# Substitutions in a nanobody against acetolactate synthase small subunit

Target, the acetolactate synthase small subunit from Chloroflexota: MVGMLVENYPGVLSQVIRLFSRKGYNIQSVAVDTTDNPDITRITIITYGDEMAAQFILRQLHKQVAVIAAKLLDRSSCVQRGLVMVKLASDTKEKRDEIIQVVNIFRGQIVDINQECLTVSITGDLEKIEAFIKLAEHFGILEIVQSGIVALDRGKTTIFDNN

Starting nanobody, numbered sequentially rather than by an antibody scheme: QVQLQESGGGLVQAGGSLRLSCAVSGIILSKYFHYWYRQAPGKQRELVAIITPSGSPLYADSAKGRFTISRDNTKNTVYLQMDNLKPEDTAVYYCNARRRGVEYWGQGTQVTVSS

Here is the predicted structure of the unmutated complex.
């Protein structure tokens, strides 16, 4: 999981993403938005691969002039969150009741309902979201959308850590 | 022609203060990100501080609470106020300006902190 700060100008996101595609790295998740400073964009990227691939990507990111800061975000030292919304088929009362029970176990919310389907919202870390999606496959996923994962180091450590 | 020139370095005792200046010509200061980096002998260049186009400061964790970046758009100059200096702060300090993937570097100024 890689976190970075970049200049906020037209085309900067494409410039960063091209680094990953040119090196053949497949991106699992991207979260992008401005920070409290409108001149700066925060990007969180999860790629498939090991720590060696992640370190290589980090070195390449630091060579990009538009990259202000970049860091590997370790799951053991970070808080992370994402949101998933899943539209589930629910054509029987029994199926609807089972979905509601699973959603309550995951501390999610039902955000839309009709006679044929439920739309569910789950917030959590990557593992919680993945676990819910696996369970949801049994009900029949009509549609799914995810925000991507955002993360911060715990405590006072920031992305400007010179380690 | 864009030019960045650092000044204000020198020798100072631990616990002392220095103010570095980066005189900038050939650009509009407020359109650029401005950086201070430092490099100690045998070490990699490291970030010290940033001032954004909007004027917001950002600091490396090692600089927080001791260093202050600022700018004066009328003098076209960027400053780094360094307080409570430590021997570990001994390095060549560089100013840098960036906008939309283009960057300019100064030549550096030596800061030496004796114990």
């Amino acid at each position: 999981m890689v976190g970075m700060l970049v200049e906020n100008y037209p085309g900067v996101l494409s410039q960063v993403i091209r680094l990953f595609s040119r090196k053949g790295y497949n991106i699992q998740s991207v979260a992008v938005d401005t920070t409290d400073n409108p001149d700066i964009t925060r990007i969180t990227i999860i790629t498939y691969g090991d720590e060696m691939a992640a370190q290589f990507i980090l070195r390449q990111l630091h060579k990009q002039v538009a990259v202000i800061a970049a860091k590997l975000l370790d799951r053991s030292s970070c808080v992370q969150r994402g949101l998933v919304m899943v539209k589930l088929a629910s054509d029987t009362k029994e199926k609807r009741d089972e979905i509601i029970q699973v959603v309550n176990i995951f501390r999610g919310q039902i955000v839309d309902i009709n006679q044929e389907c439920l739309t569910v919202s789950i917030t959590g870390d990557l593992e919680k979201i993945e676990a819910f999606i696996k369970l949801a496959e049994h009900f029949g996923i009509l549609e799914i959308v995810q925000s991507g994962i955002v993360a911060l180091d715990r405590g006072k450590t920031t992305i400007f850590d010179n380690n | 022609q864009v030019q960045l020139q650092e000044s204000g370095g020198g020798l100072v005792q631990a616990g002392g203060s220095l103010r570095l200046s980066c005189a900038v010509s050939g650009i509009i200061l407020s359109k650029y990100f401005h950086y201070w980096y430092r490099q100690a002998p045998g070490k990699q260049r490291e970030l010290v501080a940033i001032i954004t186009p909007s004027g917001s400061p950002l600091y490396a964790d090692s600089a927080k609470g001791r260093f202050t970046i600022s700018r004066d758009n009328t003098k076209n100059t960027v400053y780094l106020q360094m307080d409570n200096l430590k021997p570990e702060d001994t390095a060549v300090y560089y100013c840098n300006a960036r906008r939309r993937g283009v960057e300019y570097w100064g030549q550096g100024t030596q800061v030496t902190v004796s114990s």

All structures and binding outcomes here are computed predictions, not laboratory measurements.

1. Changing the binder's Phe33 to Leu and Tyr35 to Arg, both in CDR1, makes the modelled interaction much weaker than that of the starting design, the first running best. Phe33 rests against the target's Glu7, Asp39, Ile40 and Ile68, while Tyr35 grazes Ile68. The mutant has no reliable bound structure, perhaps because it gives up two broad rings and brings a charge near a nonpolar residue.

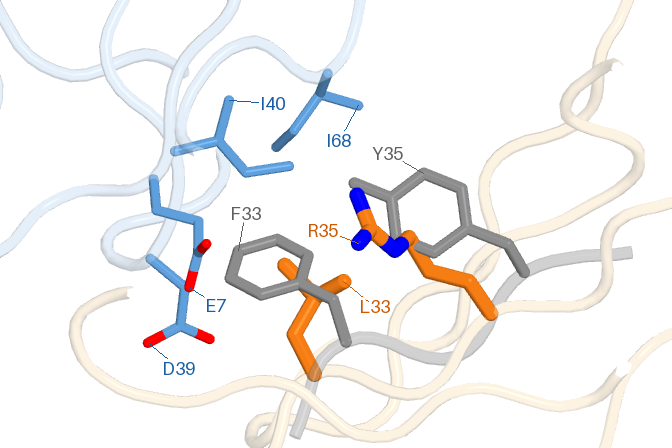
Phe33 to Leu and Tyr35 to Arg near the target's Glu7, Asp39, Ile40 and Ile68, with old side chains gray, new ones orange and target residues blue. Only one of the repeated predictions is pictured each time, with dashes for its possible hydrogen bonds; the text follows the consensus of the predictions, so the two can differ.

2. With Ser56 to Ile in CDR2 and Arg98 to Lys in CDR3, the modelled interaction is essentially unchanged. Isoleucine lies against the target's Asn37, which serine only brushed, and lysine meets the target's Val65 as arginine did. The added contact brings no evident gain, and the starting design stays.

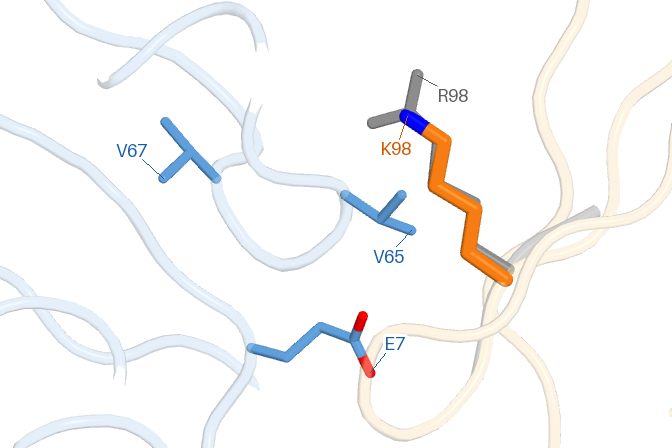
Arg98 to Lys beside the target's Glu7, Val65 and Val67.

3. Ile50 to Pro in CDR2, together with Arg100 to Glu in CDR3, strengthens the modelled interaction. Position 50 leaves the target's Phe160 and just reaches Ile68. Position 100 stays against the target's Tyr9 but loses a backbone hydrogen bond to Glu7. Elsewhere, the binder's Tyr35 gains a hydrogen bond to Glu7, and its Thr52 and Leu58 meet the target's Ile40, although Thr52 loses its bond to Asn37. The benefit may come from this resettling of the interface. Both substitutions are carried forward.

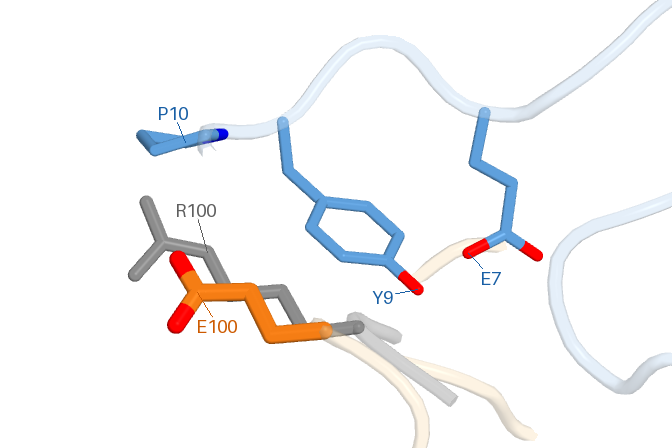
Arg100 to Glu beside the target's Glu7, Tyr9 and Pro10.

4. The modelled interaction weakens when Glu100 reverts to Arg and Glu103 changes to Gln. These CDR3 positions keep their respective contacts with the target's Tyr9 and Val65, but their neighbors suffer: Arg98 no longer lies against the target's Glu7, and Gly101 loses a backbone hydrogen bond to Tyr9. Removing two negative charges and adding a positive one may shift the loop. Mutant 3 remains the running best.

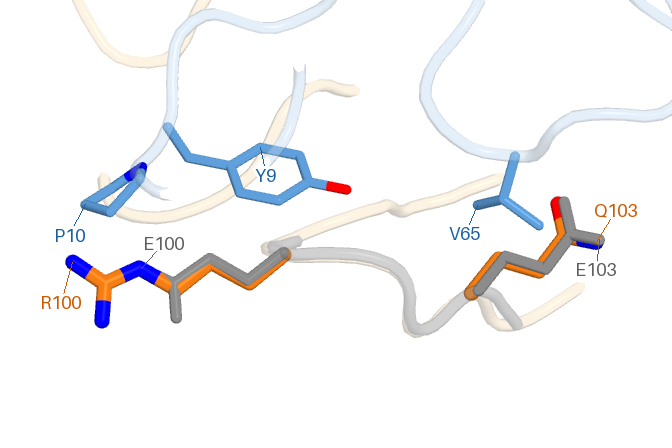
Glu100 to Arg and Glu103 to Gln with the target's Tyr9, Pro10 and Val65.

5. Phe33 to Arg with Glu103 to Tyr gives a far weaker modelled interaction, and is not kept. No dependable complex emerges. Arginine might seem suited to the target's Glu7 and Asp39, but a flexible, charged chain is probably a poor substitute for a flat ring there. The bulk of tyrosine beside the target's Val65 could also contribute.

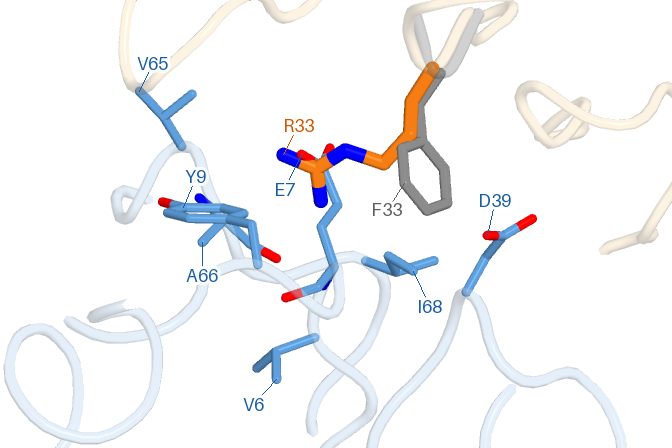
Phe33 to Arg, laid onto the earlier design's pose, among target residues including Glu7, Tyr9, Asp39 and Ile68.

6. Ser56 to Gly and Leu58 to Val, both in CDR2, make the modelled interaction stronger. Glycine hydrogen-bonds to the target's Asn37 through its backbone, replacing the bond serine makes in the running best, and valine keeps leucine's contacts with the target's Ile40 and Phe160. The binder's Thr52 and Ser54 gain hydrogen bonds to Asn37 and its Pro57 settles against the target's Asp36, while Phe33 loses touch with Ile40. Smaller side chains plausibly let CDR2 fit this polar target loop more closely. This mutant becomes the running best.

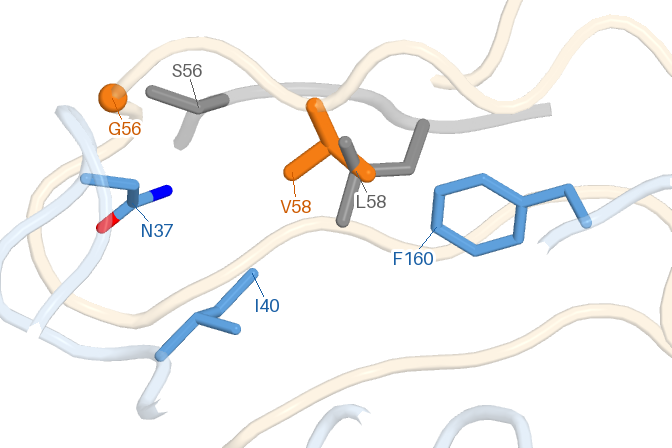
Leu58 to Val and Ser56 to Gly with the target's Asn37, Ile40 and Phe160.

7. Pairing Glu100 to Asp with Gly101 to Leu weakens the modelled interaction. Aspartate, one carbon shorter than glutamate, hardly reaches the target's Tyr9. Leucine lies against the target's Tyr9 and Gln15, but glycine's backbone hydrogen bond to Tyr9 is gone. The new nonpolar contact apparently fails to repay these losses, and mutant 6 stands.

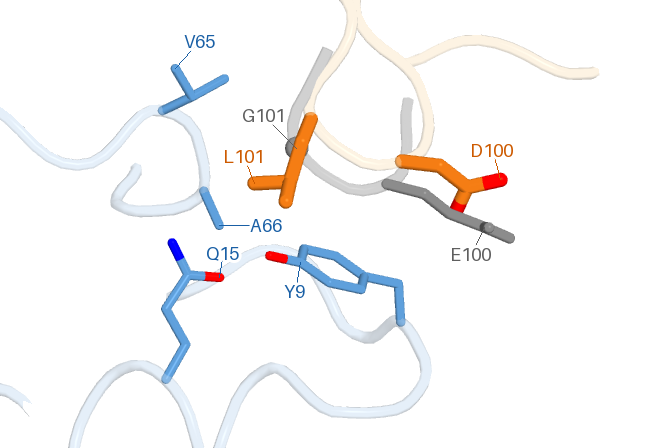
Gly101 to Leu and Glu100 to Asp near the target's Tyr9, Gln15, Val65 and Ala66.

8. A much weaker modelled interaction follows from Thr52 to Ser in CDR2 with Gly101 to Leu. In the running best, Thr52 hydrogen-bonds to the target's Asn37 and Asp39 and nestles against Asp39 and Ile40. Serine keeps the hydroxyl but lacks the methyl group. This mutant, unlike the previous one with Leu101, cannot be placed on the target with confidence, which suggests that the methyl matters. Neither substitution is kept.

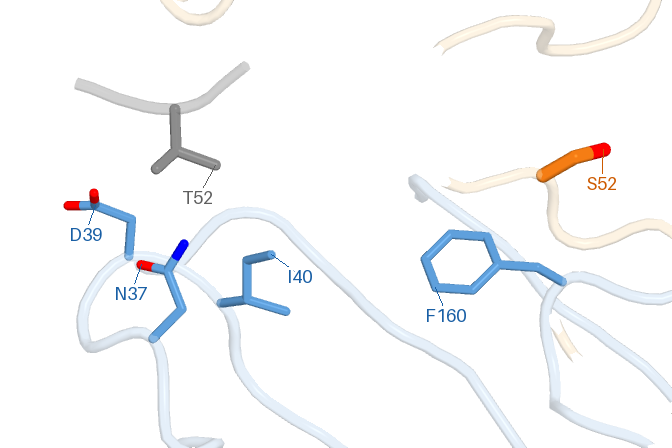
Thr52 to Ser, laid onto the earlier design's pose, with the target's Asn37, Asp39, Ile40 and Phe160.

9. With Gly56 to Thr and Glu100 to Trp, the modelled interaction becomes far weaker. Tryptophan covers the target's Pro10 as well as Tyr9, and the binder's Phe33 regains the target's Ile40 and Ile68. However, positions 54, 56 and 57 all lose hydrogen bonds to the target's Asn37, and Pro57 leaves Asp36. The disturbance of CDR2 seems to outweigh the extra nonpolar contact, so mutant 6 stays.

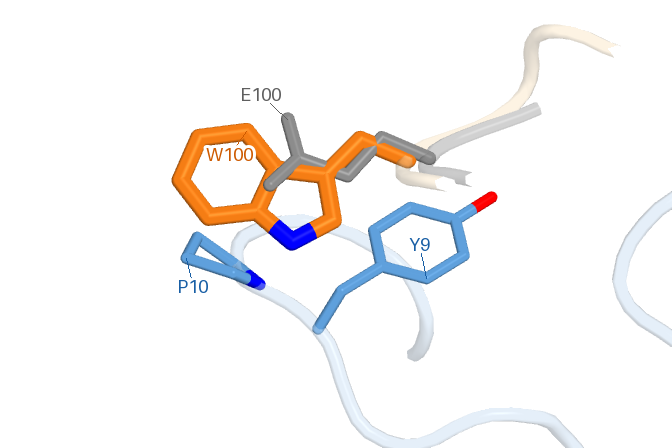
Glu100 to Trp beside the target's Tyr9 and Pro10.

10. Pro53 to Ile in CDR2, combined with Glu100 to Asp, greatly weakens the modelled interaction and is set aside. Pro53 sits against the target's Asp39 and Glu100 against Tyr9, whereas the mutant finds no convincing placement. Mutant 7 kept one despite Asp100, so the loss of proline, whose ring restrains the backbone, may be the larger problem.

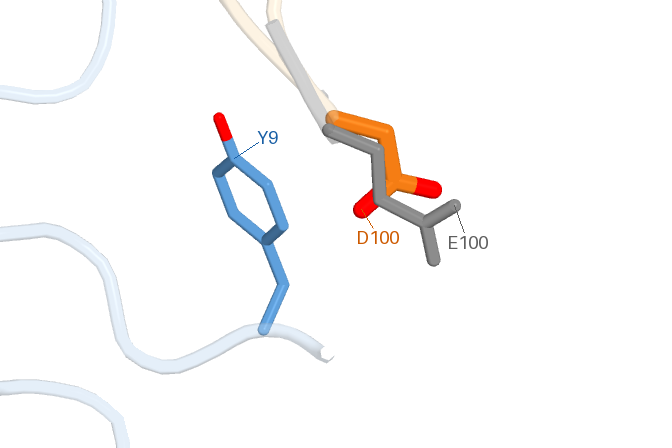
Glu100 to Asp beside the target's Tyr9.

11. The modelled interaction is also much weaker with Phe33 to Tyr and Val102 to Leu, and mutant 6 is retained. Phe33 lies against the target's Glu7 and Asp39, while Val102, in CDR3, only skims Val65. Both substitutions are conservative, yet no trustworthy complex results. There may be no room for the added hydroxyl or the longer side chain, but the contacts do not settle this.

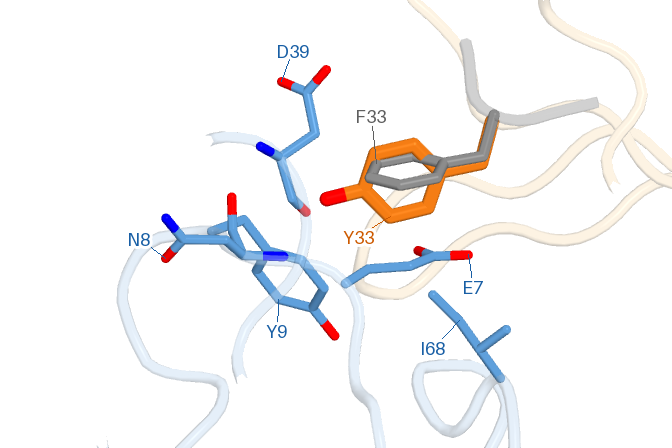
Phe33 to Tyr, laid onto the earlier design's pose, with the target's Glu7, Asn8, Tyr9, Asp39 and Ile68.

12. Changing Gly56 to Asp and Tyr59 to Met in CDR2 leaves the modelled interaction weaker. Aspartate still hydrogen-bonds to the target's Asn37, but methionine meets the target's Phe160 in place of tyrosine's packing and hydrogen bond with Asp36. The binder's Thr52 loses its bonds to Asn37 and Asp39, and Ser54 its bond to Asn37. Although Phe33 recovers the target's Ile40 and Ile68, the frayed polar network probably costs more. The running best is unchanged.

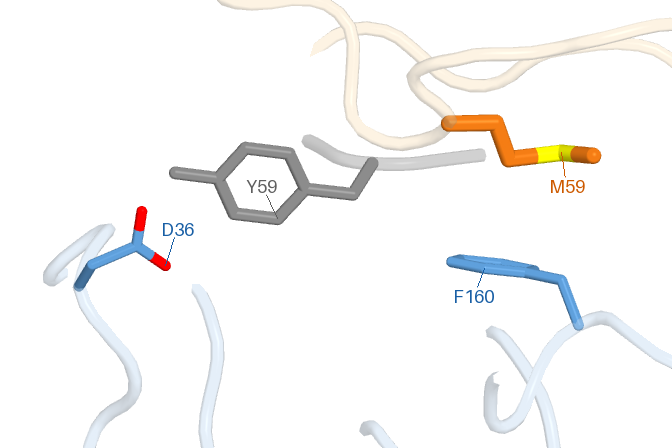
Tyr59 to Met with the target's Asp36 and Phe160.

13. Thr52 to Ile with Glu100 to Gln sharply weakens the modelled interaction and is dropped. The bound arrangement becomes uncertain. Isoleucine is branched like threonine but has no hydroxyl to offer the target's Asn37 and Asp39, a likely cause, though glutamine also removes the charge beside the target's Tyr9.

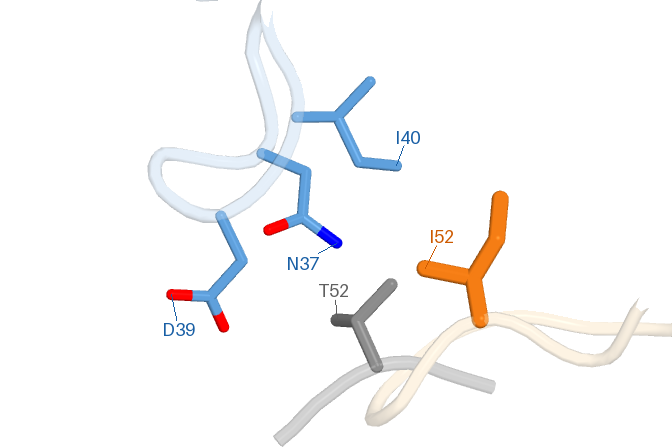
Thr52 to Ile with the target's Asn37, Asp39 and Ile40.

14. For Thr52 to Gln with Tyr59 to Phe, the modelled interaction is again far weaker, and mutant 6 holds. No credible complex is predicted. Glutamine can form hydrogen bonds but may be too long for threonine's niche, and phenylalanine lacks the hydroxyl that tyrosine can offer the target's Asp36. Either could undermine the fit of CDR2.

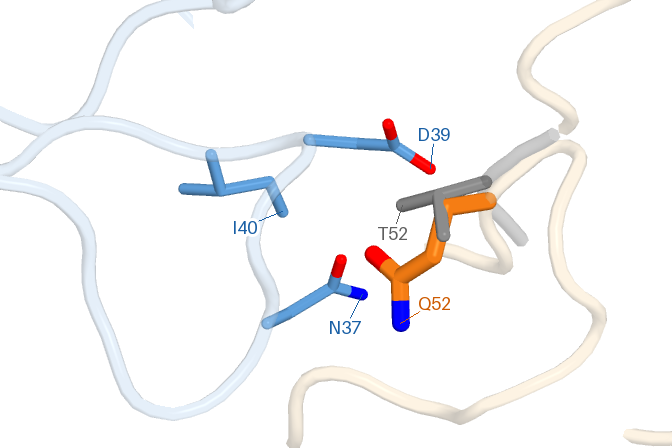
Thr52 to Gln with the target's Asn37, Asp39 and Ile40.

15. Arg98 to Lys and Glu103 to Gln together make the modelled interaction stronger. Lysine keeps arginine's packing against the target's Glu7 and Val65 and its hydrogen bond to the Val65 backbone, but not its salt bridge to Glu7. Glutamine touches Val65 as glutamate did. These contacts do not explain the gain. Each substitution has appeared earlier without an improvement, so the pairing or the background may matter. Both enter the running best.

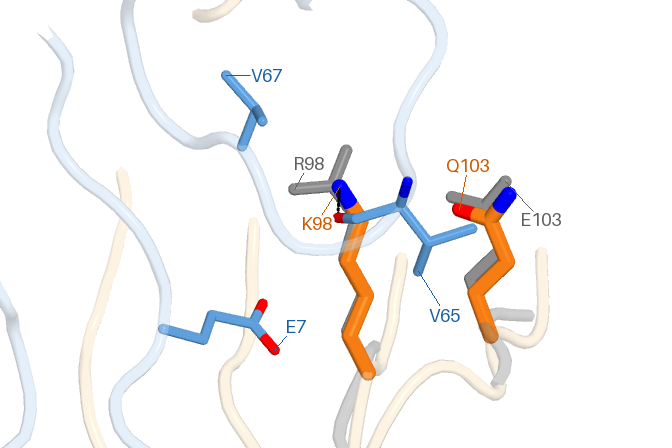
Arg98 to Lys and Glu103 to Gln near the target's Glu7, Val65 and Val67.

16. With Pro57 to Ala and Glu100 to Lys, the modelled interaction gets weaker. Lysine still lies against the target's Tyr9, but alanine keeps neither proline's contact with the target's Asp36 nor its backbone bond to Asn37. The binder's Ser54 and Gly56 also lose bonds to Asn37, and Val58 leaves the target's Ile40, despite a new hydrogen bond from framework Asp61 to the target's Thr158. Proline probably helps hold CDR2 in shape, though the charge reversal may share the blame. Neither substitution is kept.

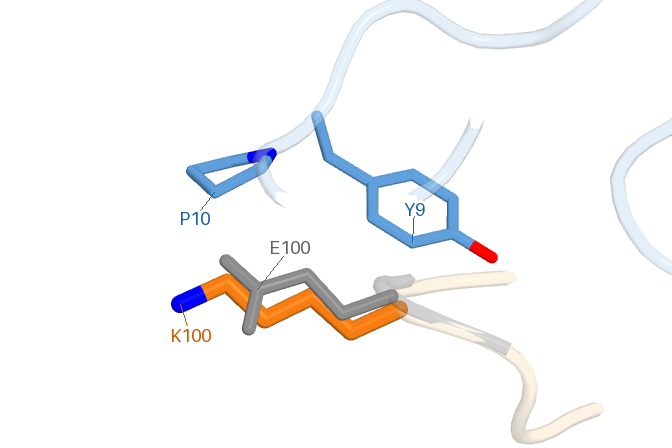
Glu100 to Lys beside the target's Tyr9 and Pro10.

Mutant 15 is the best design overall, predicted to bind far more strongly than the starting nanobody. It carries Ile50 to Pro, Ser56 to Gly, Leu58 to Val, Arg98 to Lys, Arg100 to Glu and Glu103 to Gln.

Final sequence: QVQLQESGGGLVQAGGSLRLSCAVSGIILSKYFHYWYRQAPGKQRELVAPITPSGGPVYADSAKGRFTISRDNTKNTVYLQMDNLKPEDTAVYYCNAKREGVQYWGQGTQVTVSS

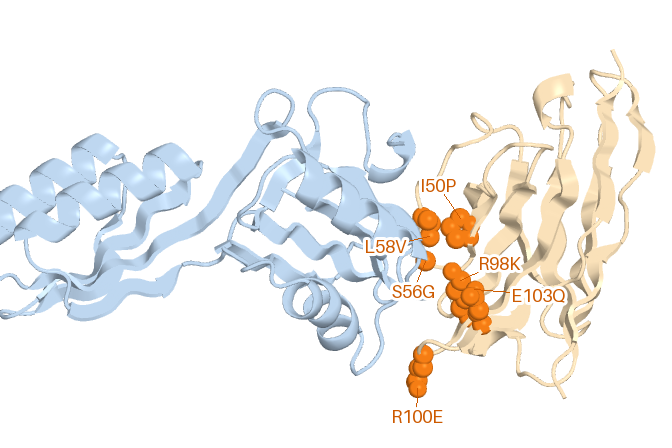
The whole final complex, with the target pale blue, the binder pale orange and side chains that differ from the start as orange spheres.

The predictions favor a compact CDR2 fitted to the target's Asp36, Asn37 and Asp39. On the binder, that means threonine at 52 for both hydrogen bonding and packing, hydroxyls at Ser54 and Tyr59, prolines at 53 and 57, and glycine at 56. The binder's Val58 supplies a small nonpolar side chain for the target's Ile40 and Phe160, while its Phe33 and Tyr35 present rings near the target's Glu7. In CDR3, the models favor Glu100 and Gly101 against the target's Tyr9, and Lys98 with Gln103 against its Val65.

They disfavor replacing the binder's Phe33, Thr52 or Glu100, even conservatively, adding bulk at 101, or trading the hydrogen bonds around the target's Asn37 for nonpolar contact elsewhere. Because every mutant carries two substitutions, these preferences for individual positions remain inferences.